# Substitutions in a minibinder against a DUF6258 family protein

The target is a DUF6258 family protein from Alteromonadales.

Target sequence: MKNSIELIKSLYLGDRYIEKLTWDFDKKTFEIQINLISFCDAEAGEWNFDSSRDIEHGVLIFSGVRSVEFMDNKNFPNDQINEIVVNEVDQALGFKVFADSISASGENIESHVAIVADEVRISAETITK

Starting binder sequence: LSKIEKLLVLFDEDNETLKKIAEEIIEYYDEANEKNGENFYVSLEFDEDGRLISTIVIKGPLQ

A model of the two together, with the target as the first chain:
């Protein structure tokens, strides 16, 4: 729980976009694949990129998922990520991922998904080290 | 066309409800692909009993 909050706070996802969303109801996981996951150490109020930790096609894996709530059923977050926030919710964590949605009409609309889960971690799509 | 409304997916929901949600996602992205020239692929995974295990949404083919 505490590690998941610190993980989210350490991420830099500005100008990144969503590549894939995956729901797994047996494993109780929700996954968001992102073109590039970067880390930015905001400790002491400074922003320092550490490009040595970049993960191409990195995956945010939410585990122990209870629910996923989309802002609406036609405008899923499917493009540029604007912000990710995390809060404690009873005995779990509430995550919100704010990202653009490209609608059926081709409009770019601001959207979000709220995820109630036990934890989040990061995994690389093609690299296991 | 269904109304635009908030969508709550409970991960312990009954499987027929989850299938309906997945089918609506497929329909939506088929329409979006036709209109905006982008390609989204929706893939469903089922177990041996025909129950929906997962839904995968991928933005566009790599070209």
């Amino acid at each position: 729980m505490k590690n998941s909050i610190e993980l989210i706070k350490s991420l830099y996802l500005g100008d990144r976009y969503i590549e894939k969303l995956t729901w797994d109801f047996d494993k109780k996981t929700f996954e968001i694949q992102i073109n590039l996951i970067s880390f930015c150490d905001a400790e002491a109020g400074e922003w320092n990129f550490d490009s040595s930790r970049d993960i191409e096609h990195g995956v945010l894996i939410f585990s122990g998922v209870r629910s996923v709530e989309f802002m609406d059923n036609k405008n899923f977050p499917n493009d540029q990520i604007n912000e990710i926030v995390v809060n404690e919710v009873d005995q779990a964590l509430g995550f919100k991922v704010f990202a653009d949605s490209i609608s059926a009409s081709g409009e770019n609309i601001e959207s979000h998904v709220a995820i109630v889960a036990d934890e989040v971690r990061i995994s690389a799509e093609t690299i296991t080290k | 066309l269904s109304k635009i409304e908030k969508l709550l997916v409970l991960f312990d929901e009954d499987n027929e409800t989850l299938k309906k949600i997945a089918e609506e996602i497929i329909e939506y992205y088929d329409e979006a692909n036709e209109k905006n020239g982008e390609n989204f692929y929706v893939s469903l995974e089922f177990d041996e009993d025909g129950r929906l295990i997962s839904t995968i949404v991928i933005k566009g083919p790599l070209q």

All structures and binding outcomes here are computer predictions, not measurements.

## Step 1. Positions 31, 36, 38 and 52

The starting binder, our first working design, receives four substitutions: E to R at position 31, N to D at 36, E to Q at 38 and L to T at 52. In its helix, N36 hydrogen-bonds to the backbone of target S103, while loop residue L52 rests against target F25. E31 and E38 make no lasting contact.

Following these substitutions, the complex shows greatly impaired predicted binding. No reliable pose emerges, so the cause cannot be assigned to any one of them.

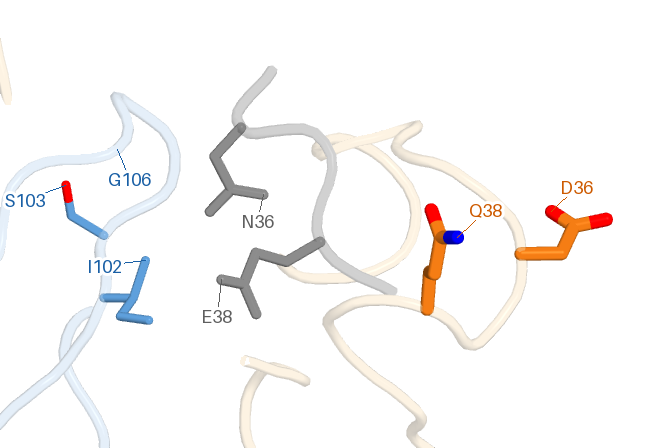
N to D at 36 and E to Q at 38, overlaid on the earlier pose near target I102, S103 and G106, with old side chains gray, new ones orange and target residues blue. These views use one predicted model apiece and draw its polar contacts as dashes; the description keeps to bonds found in a majority of the models.

## Step 2. Position 3

The substitution is K to Y at position 3, a loop residue whose backbone hydrogen-bonds to target N73. The predicted verdict is a much poorer binder. The variant cannot be placed with confidence, which the old contact does not explain, since tyrosine offers the same backbone.

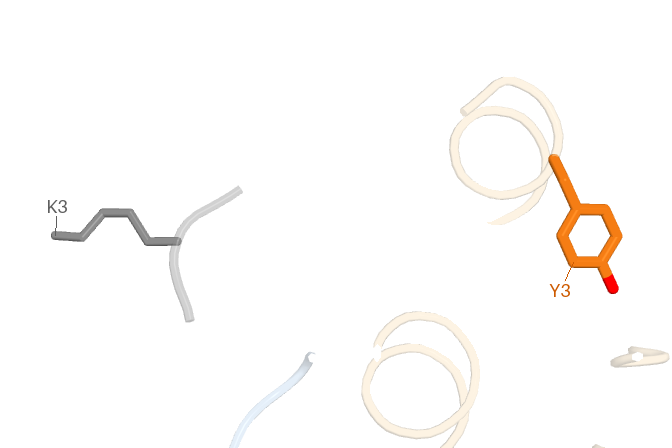
K to Y at 3, overlaid on the earlier pose, with no target residue close enough to draw.

## Step 3. Position 53

I to L at position 53 alters a third-strand residue that pairs its backbone with target F25 and touches target D26. The binder probably holds the target about as tightly as before, according to the prediction. Leucine keeps both contacts, suggesting that either isomer serves. The working design retains I53.

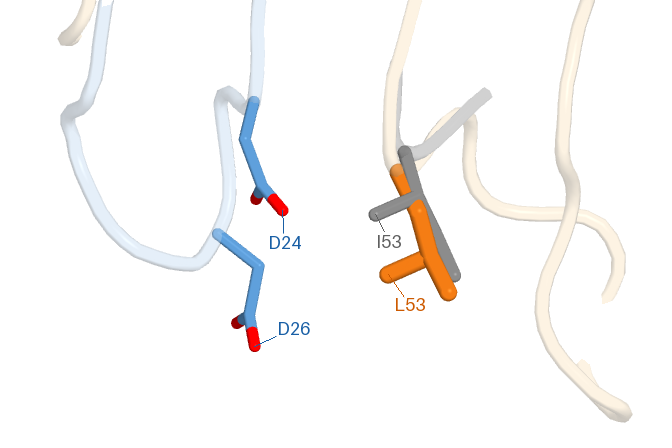
I to L at 53, beside target D24 and D26.

## Step 4. Positions 4, 7, 31 and 56

This step combines I to Y at position 4, L to M at 7, E to D at 31 and I to D at 56. I4 touches target D72, and I56 lies against target K20 and T22. L7, in the first strand, pairs with target F70 and also contacts target N73 and F76. E31 has no regular partner.

With these substitutions, predicted binding comes out far weaker than for the working design, and the pose is uncertain. Disturbing two target-binding strands at once may be responsible, but no substitution is tested alone.

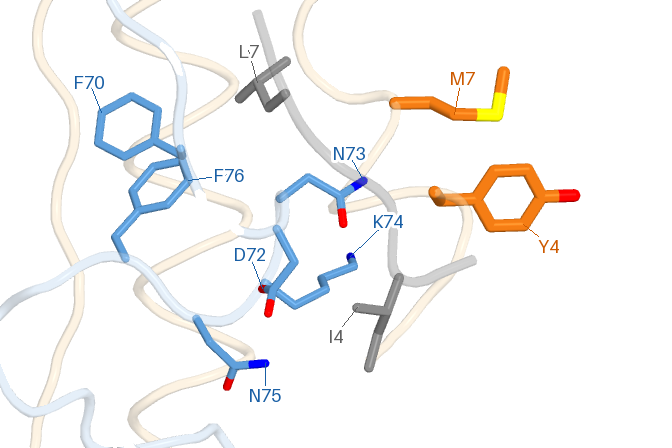
L to M at 7 and I to Y at 4, overlaid on the earlier pose near target F70 and D72 through F76.

## Step 5. Position 18

L to I at position 18 changes a helix residue that leans on target F25. The variant shows much poorer predicted binding and has no dependable pose. Isoleucine is similarly hydrophobic but branches closer to the backbone, which may suit the helix or its packing less well.

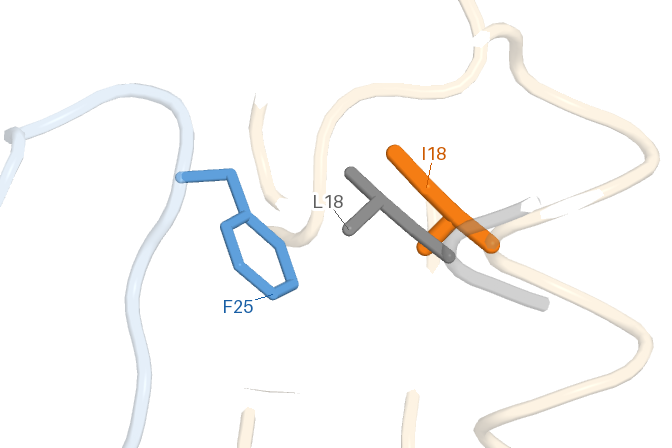
L to I at 18, overlaid on the earlier pose beside target F25.

## Step 6. Position 55

The substitution is T to V at position 55, in the third strand. T55 pairs its backbone with target W23 and packs against that residue. Following the substitution, the complex shows greatly improved predicted binding, and the variant becomes the working design.

V55 keeps both interactions, although binder I4 loses its contact with target D72, and E5 and L7 each give up an interaction with target N73. Valine resembles threonine in shape but has a methyl in place of the hydroxyl. The likely benefit is that a polar group no longer has to be buried beside the tryptophan ring.

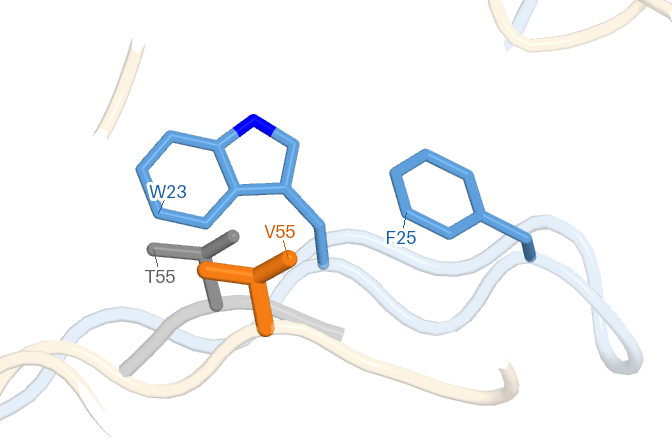
T to V at 55, beside target W23 and F25.

## Step 7. Position 32

A to V at position 32 enlarges a helix residue that now has no persistent target contact. The predicted verdict is an equivalent binder. Valine also fails to engage the target, and although binder Y28 gains a hydrogen bond to target F76 and V55 reaches target F25, A32 stays.

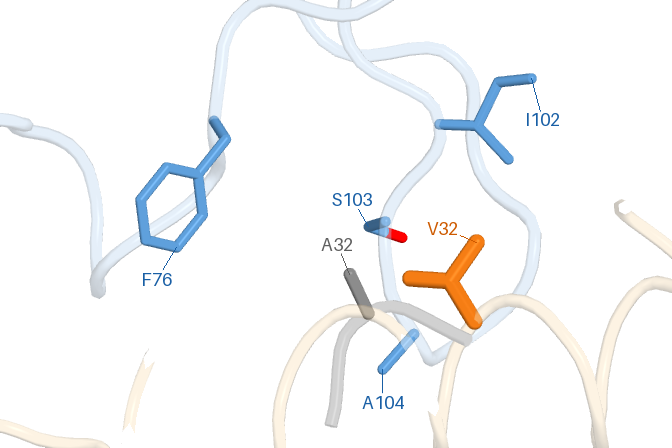
A to V at 32, near target F76, I102, S103 and A104.

## Step 8. Position 29

Y to R at position 29 replaces a helix residue lying against target F76. This is expected to leave binding about as tight, so Y29 stays. Arginine only grazes F76, but binder Y28 and N36 gain hydrogen bonds to the target backbone, which may offset the reduced aromatic packing.

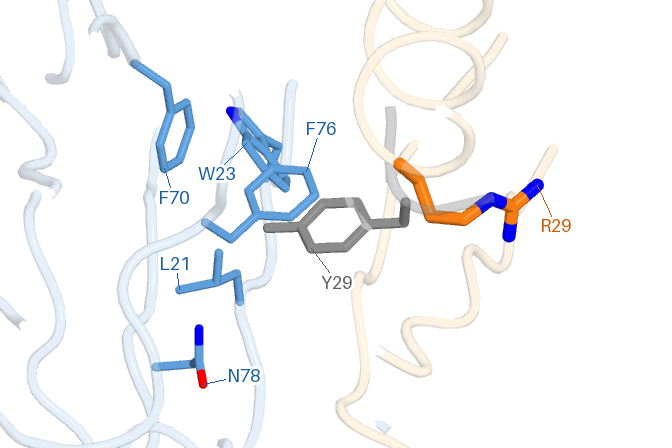
Y to R at 29, near target W23, F70, F76 and N78.

## Step 9. Position 28

Y to W at position 28 enlarges a helix side chain that meets target F70 and F76. With tryptophan, predicted binding comes out about equal to that of the working design. It touches the same phenylalanines, so the larger ring seems to add nothing, and Y28 remains.

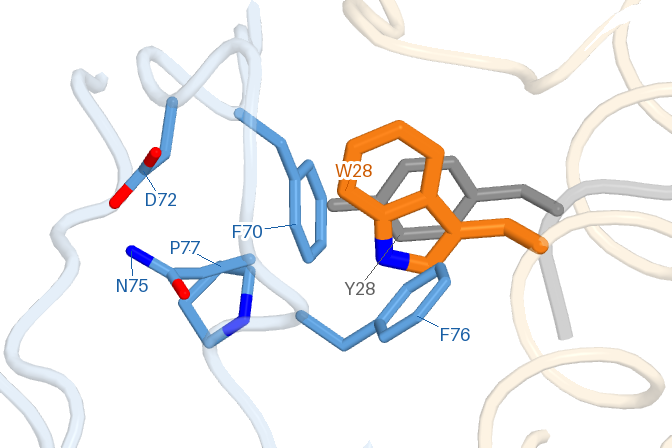
Y to W at 28, near target F70, D72 and F76.

## Step 10. Positions 10, 18, 52 and 54

The substitutions are L to W at position 10, L to V at 18, L to I at 52 and S to H at 54. L18 and L52 both contact target F25. In the strands, L10 brushes target R66 and S67, and S54 brushes target W23 through F25.

The variant shows poorer predicted binding. W10 now meets target S67, H54 hydrogen-bonds to target D24, and V18 still touches target F25. However, I52 leaves the target, and binder K59 loses its salt bridge to target D79. These losses may outweigh the gains, though no single substitution can be blamed.

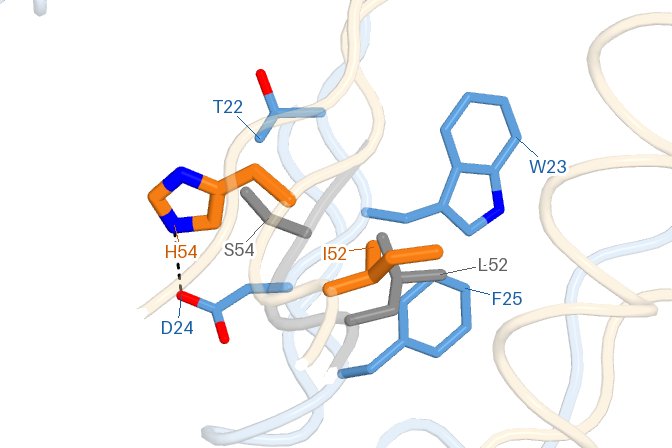
S to H at 54 and L to I at 52, beside target T22 through F25.

## Step 11. Position 32

A to I at position 32 puts a longer branched side chain where alanine makes no regular contact. Following the substitution, predicted binding is essentially unchanged, and A32 is kept. Isoleucine reaches target N75 and N78, but a hydrocarbon probably gains little against these polar residues.

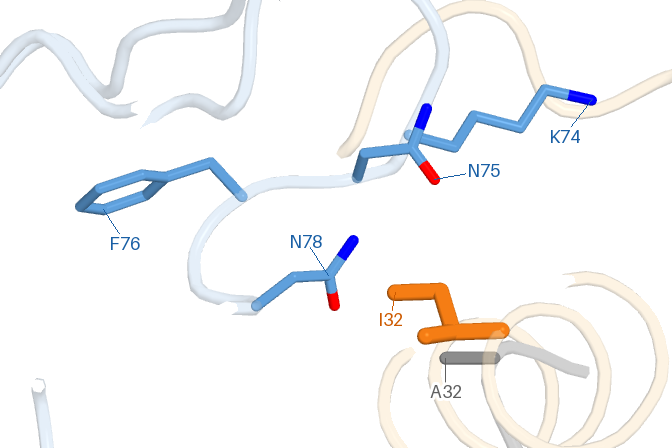
A to I at 32, near target K74, N75, F76 and N78.

## Step 12. Position 35

K to E at position 35 reverses the charge of a helix residue that skims target K74 and A104. The predicted verdict is a comparable binder, so K35 stays. Glutamate could attract K74, but its contacts remain marginal, perhaps too loose to matter.

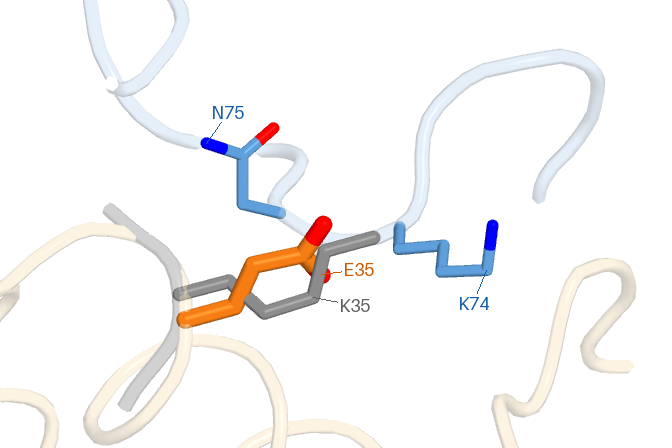
K to E at 35, near target K74 and N75.

## Step 13. Position 6

K to Y at position 6 replaces a loop residue that touches target M71 and forms a salt bridge with target E69. This is predicted to leave the binder holding far less tightly. The pose shifts and Y6 finds no stable partner, suggesting that a neutral ring cannot replace the flexible, charged lysine here.

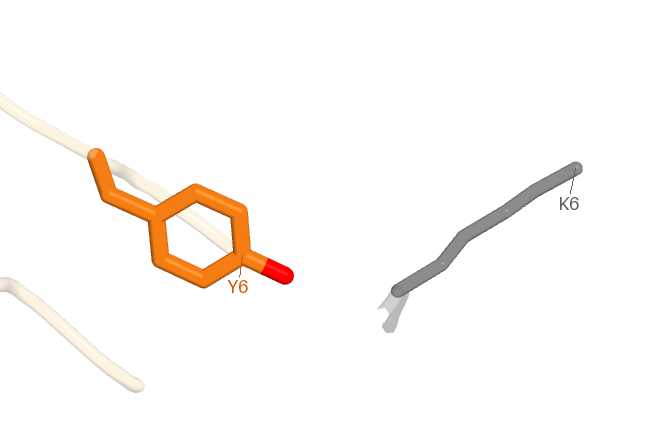
K to Y at 6, with the old binder overlaid on the new pose and no target residue close enough to draw.

## Step 14. Position 9

V to W at position 9 alters a first-strand residue that pairs with target V68 and nestles against target W23 and F25. With tryptophan, predicted binding comes out weaker than for the working design.

W9 keeps the pairing and the W23 contact but trades target F25 for F70, while binder F11 loses its backbone hydrogen bond to target K28. The ring is probably too bulky for the space that valine fills.

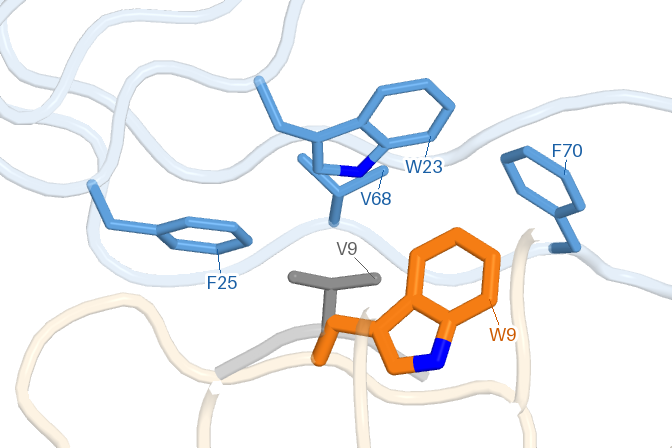
V to W at 9, among target W23, F25, V68 and F70.

## Step 15. Position 52

L to I at position 52, the loop residue resting on target F25, is now made alone. The variant shows about the same predicted binding, and L52 is retained. Isoleucine preserves the contact here, so this substitution by itself seems not to explain step 10.

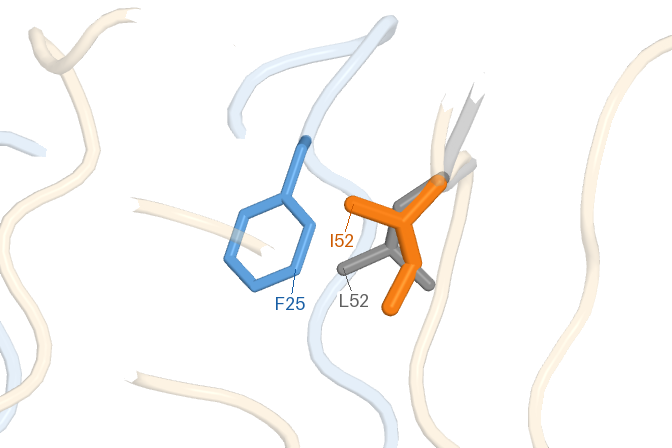
L to I at 52, beside target F25.

## Step 16. Positions 3, 29, 35 and 36

This step combines K to Y at position 3, Y to F at 29, K to E at 35 and N to Q at 36. In the working design, K3 has no lasting contact, Y29 meets target F76, K35 skims target K74 and A104, and N36 hydrogen-bonds to target N75.

Following these substitutions, the complex shows improved predicted binding, and all four enter the working design. Y3 and E35 lie against target K74, E35 makes a backbone hydrogen bond with target A104, and F29 keeps the F76 contact. Q36 settles among target K74, N75, F76 and S103, hydrogen-bonding to N78, S101 and the backbones of F76 and I102. Binder E5 and Y28 also gain hydrogen bonds, while K59 loses its salt bridge.

Glutamine's extra reach plausibly suits this polar site, but its contribution is not isolated. Context evidently matters, since Y3 alone was strongly disfavored in the starting binder and E35 alone was neutral.

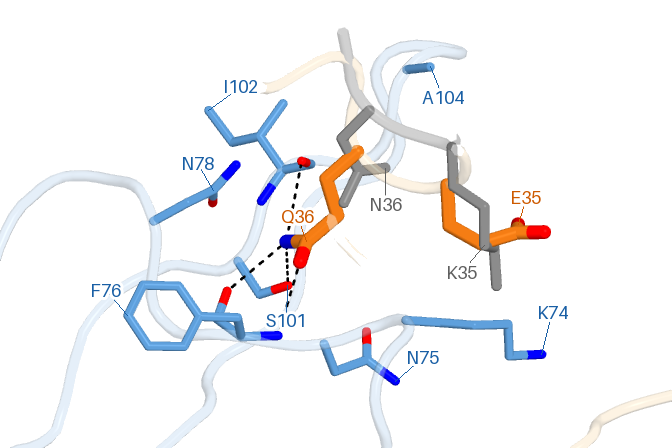
N to Q at 36 and K to E at 35, among target K74, N75, F76, N78, S101, I102 and A104.

## Step 17. Position 37

G to W at position 37 changes the loop just after the helix, where glycine lightly touches target A104. The predicted verdict is a severely impaired binder. It adopts a different pose, with W37 grazing target F25. The turn may need glycine's flexibility or lack room for a large ring.

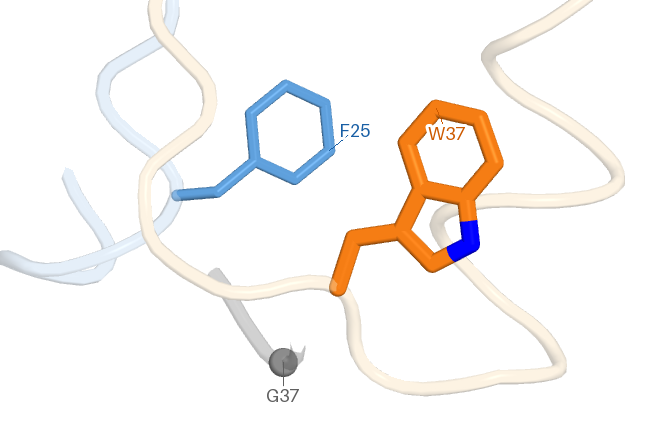
G to W at 37, near target F25, with the old binder overlaid on the new pose.

## Step 18. Position 31

E to M at position 31 replaces a helix residue that now rests against target N73. This is predicted to leave the binder holding more tightly, and M31 is carried forward.

Methionine keeps the same contact, while binder K6 loses its salt bridge and Q36 its hydrogen bond to target I102. The contacts therefore do not explain the gain. One possibility is that removing a negative charge helps near the loop carrying target D72.

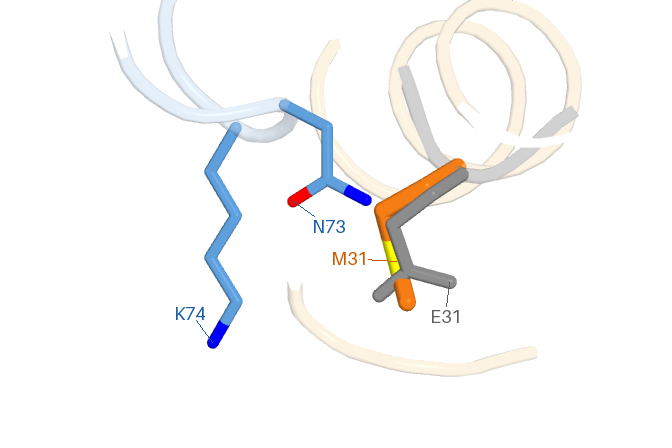
E to M at 31, beside target N73 and K74.

## The final design

The best design is that of step 18, with far stronger predicted binding than the start. It carries Y3, F29, M31, E35, Q36 and V55.

Final binder sequence: LSYIEKLLVLFDEDNETLKKIAEEIIEYFDMANEEQGENFYVSLEFDEDGRLISVIVIKGPLQ

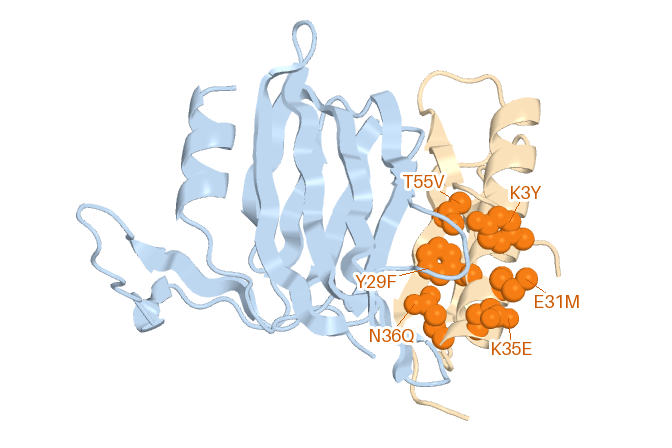
The final complex, with the target pale blue, the binder pale orange and side chains that differ from the start as orange spheres.

## What this target wants from a binder

The predictions favor a binder that pairs with two target strands. Binder L7, V9 and F11 make backbone hydrogen bonds to target F70, V68 and R66, while binder I53, V55, V57 and K59 do so to target F25, W23, L21 and E19.

Around target W23 and F25, they favor well-fitted hydrophobic side chains: valine at 9 and 55, leucine at 18, and leucine or isoleucine at 52. Valine in place of threonine at 55 gives the clearest single gain. Binder F11 also packs extensively here, though it is never varied.

Along the helix, aromatic residues at 28 and 29 cover target F70 and F76, with some tolerance for change. Methionine is favored at 31, and Q36 is favored in combination with Y3, F29 and E35. Enlarging A32 brings no predicted benefit.

The predictions argue against large rings at 6, 9 and 37, and against isoleucine at 18. Added contacts alone are a poor guide, because the favored single substitutions keep an existing contact and change its chemistry.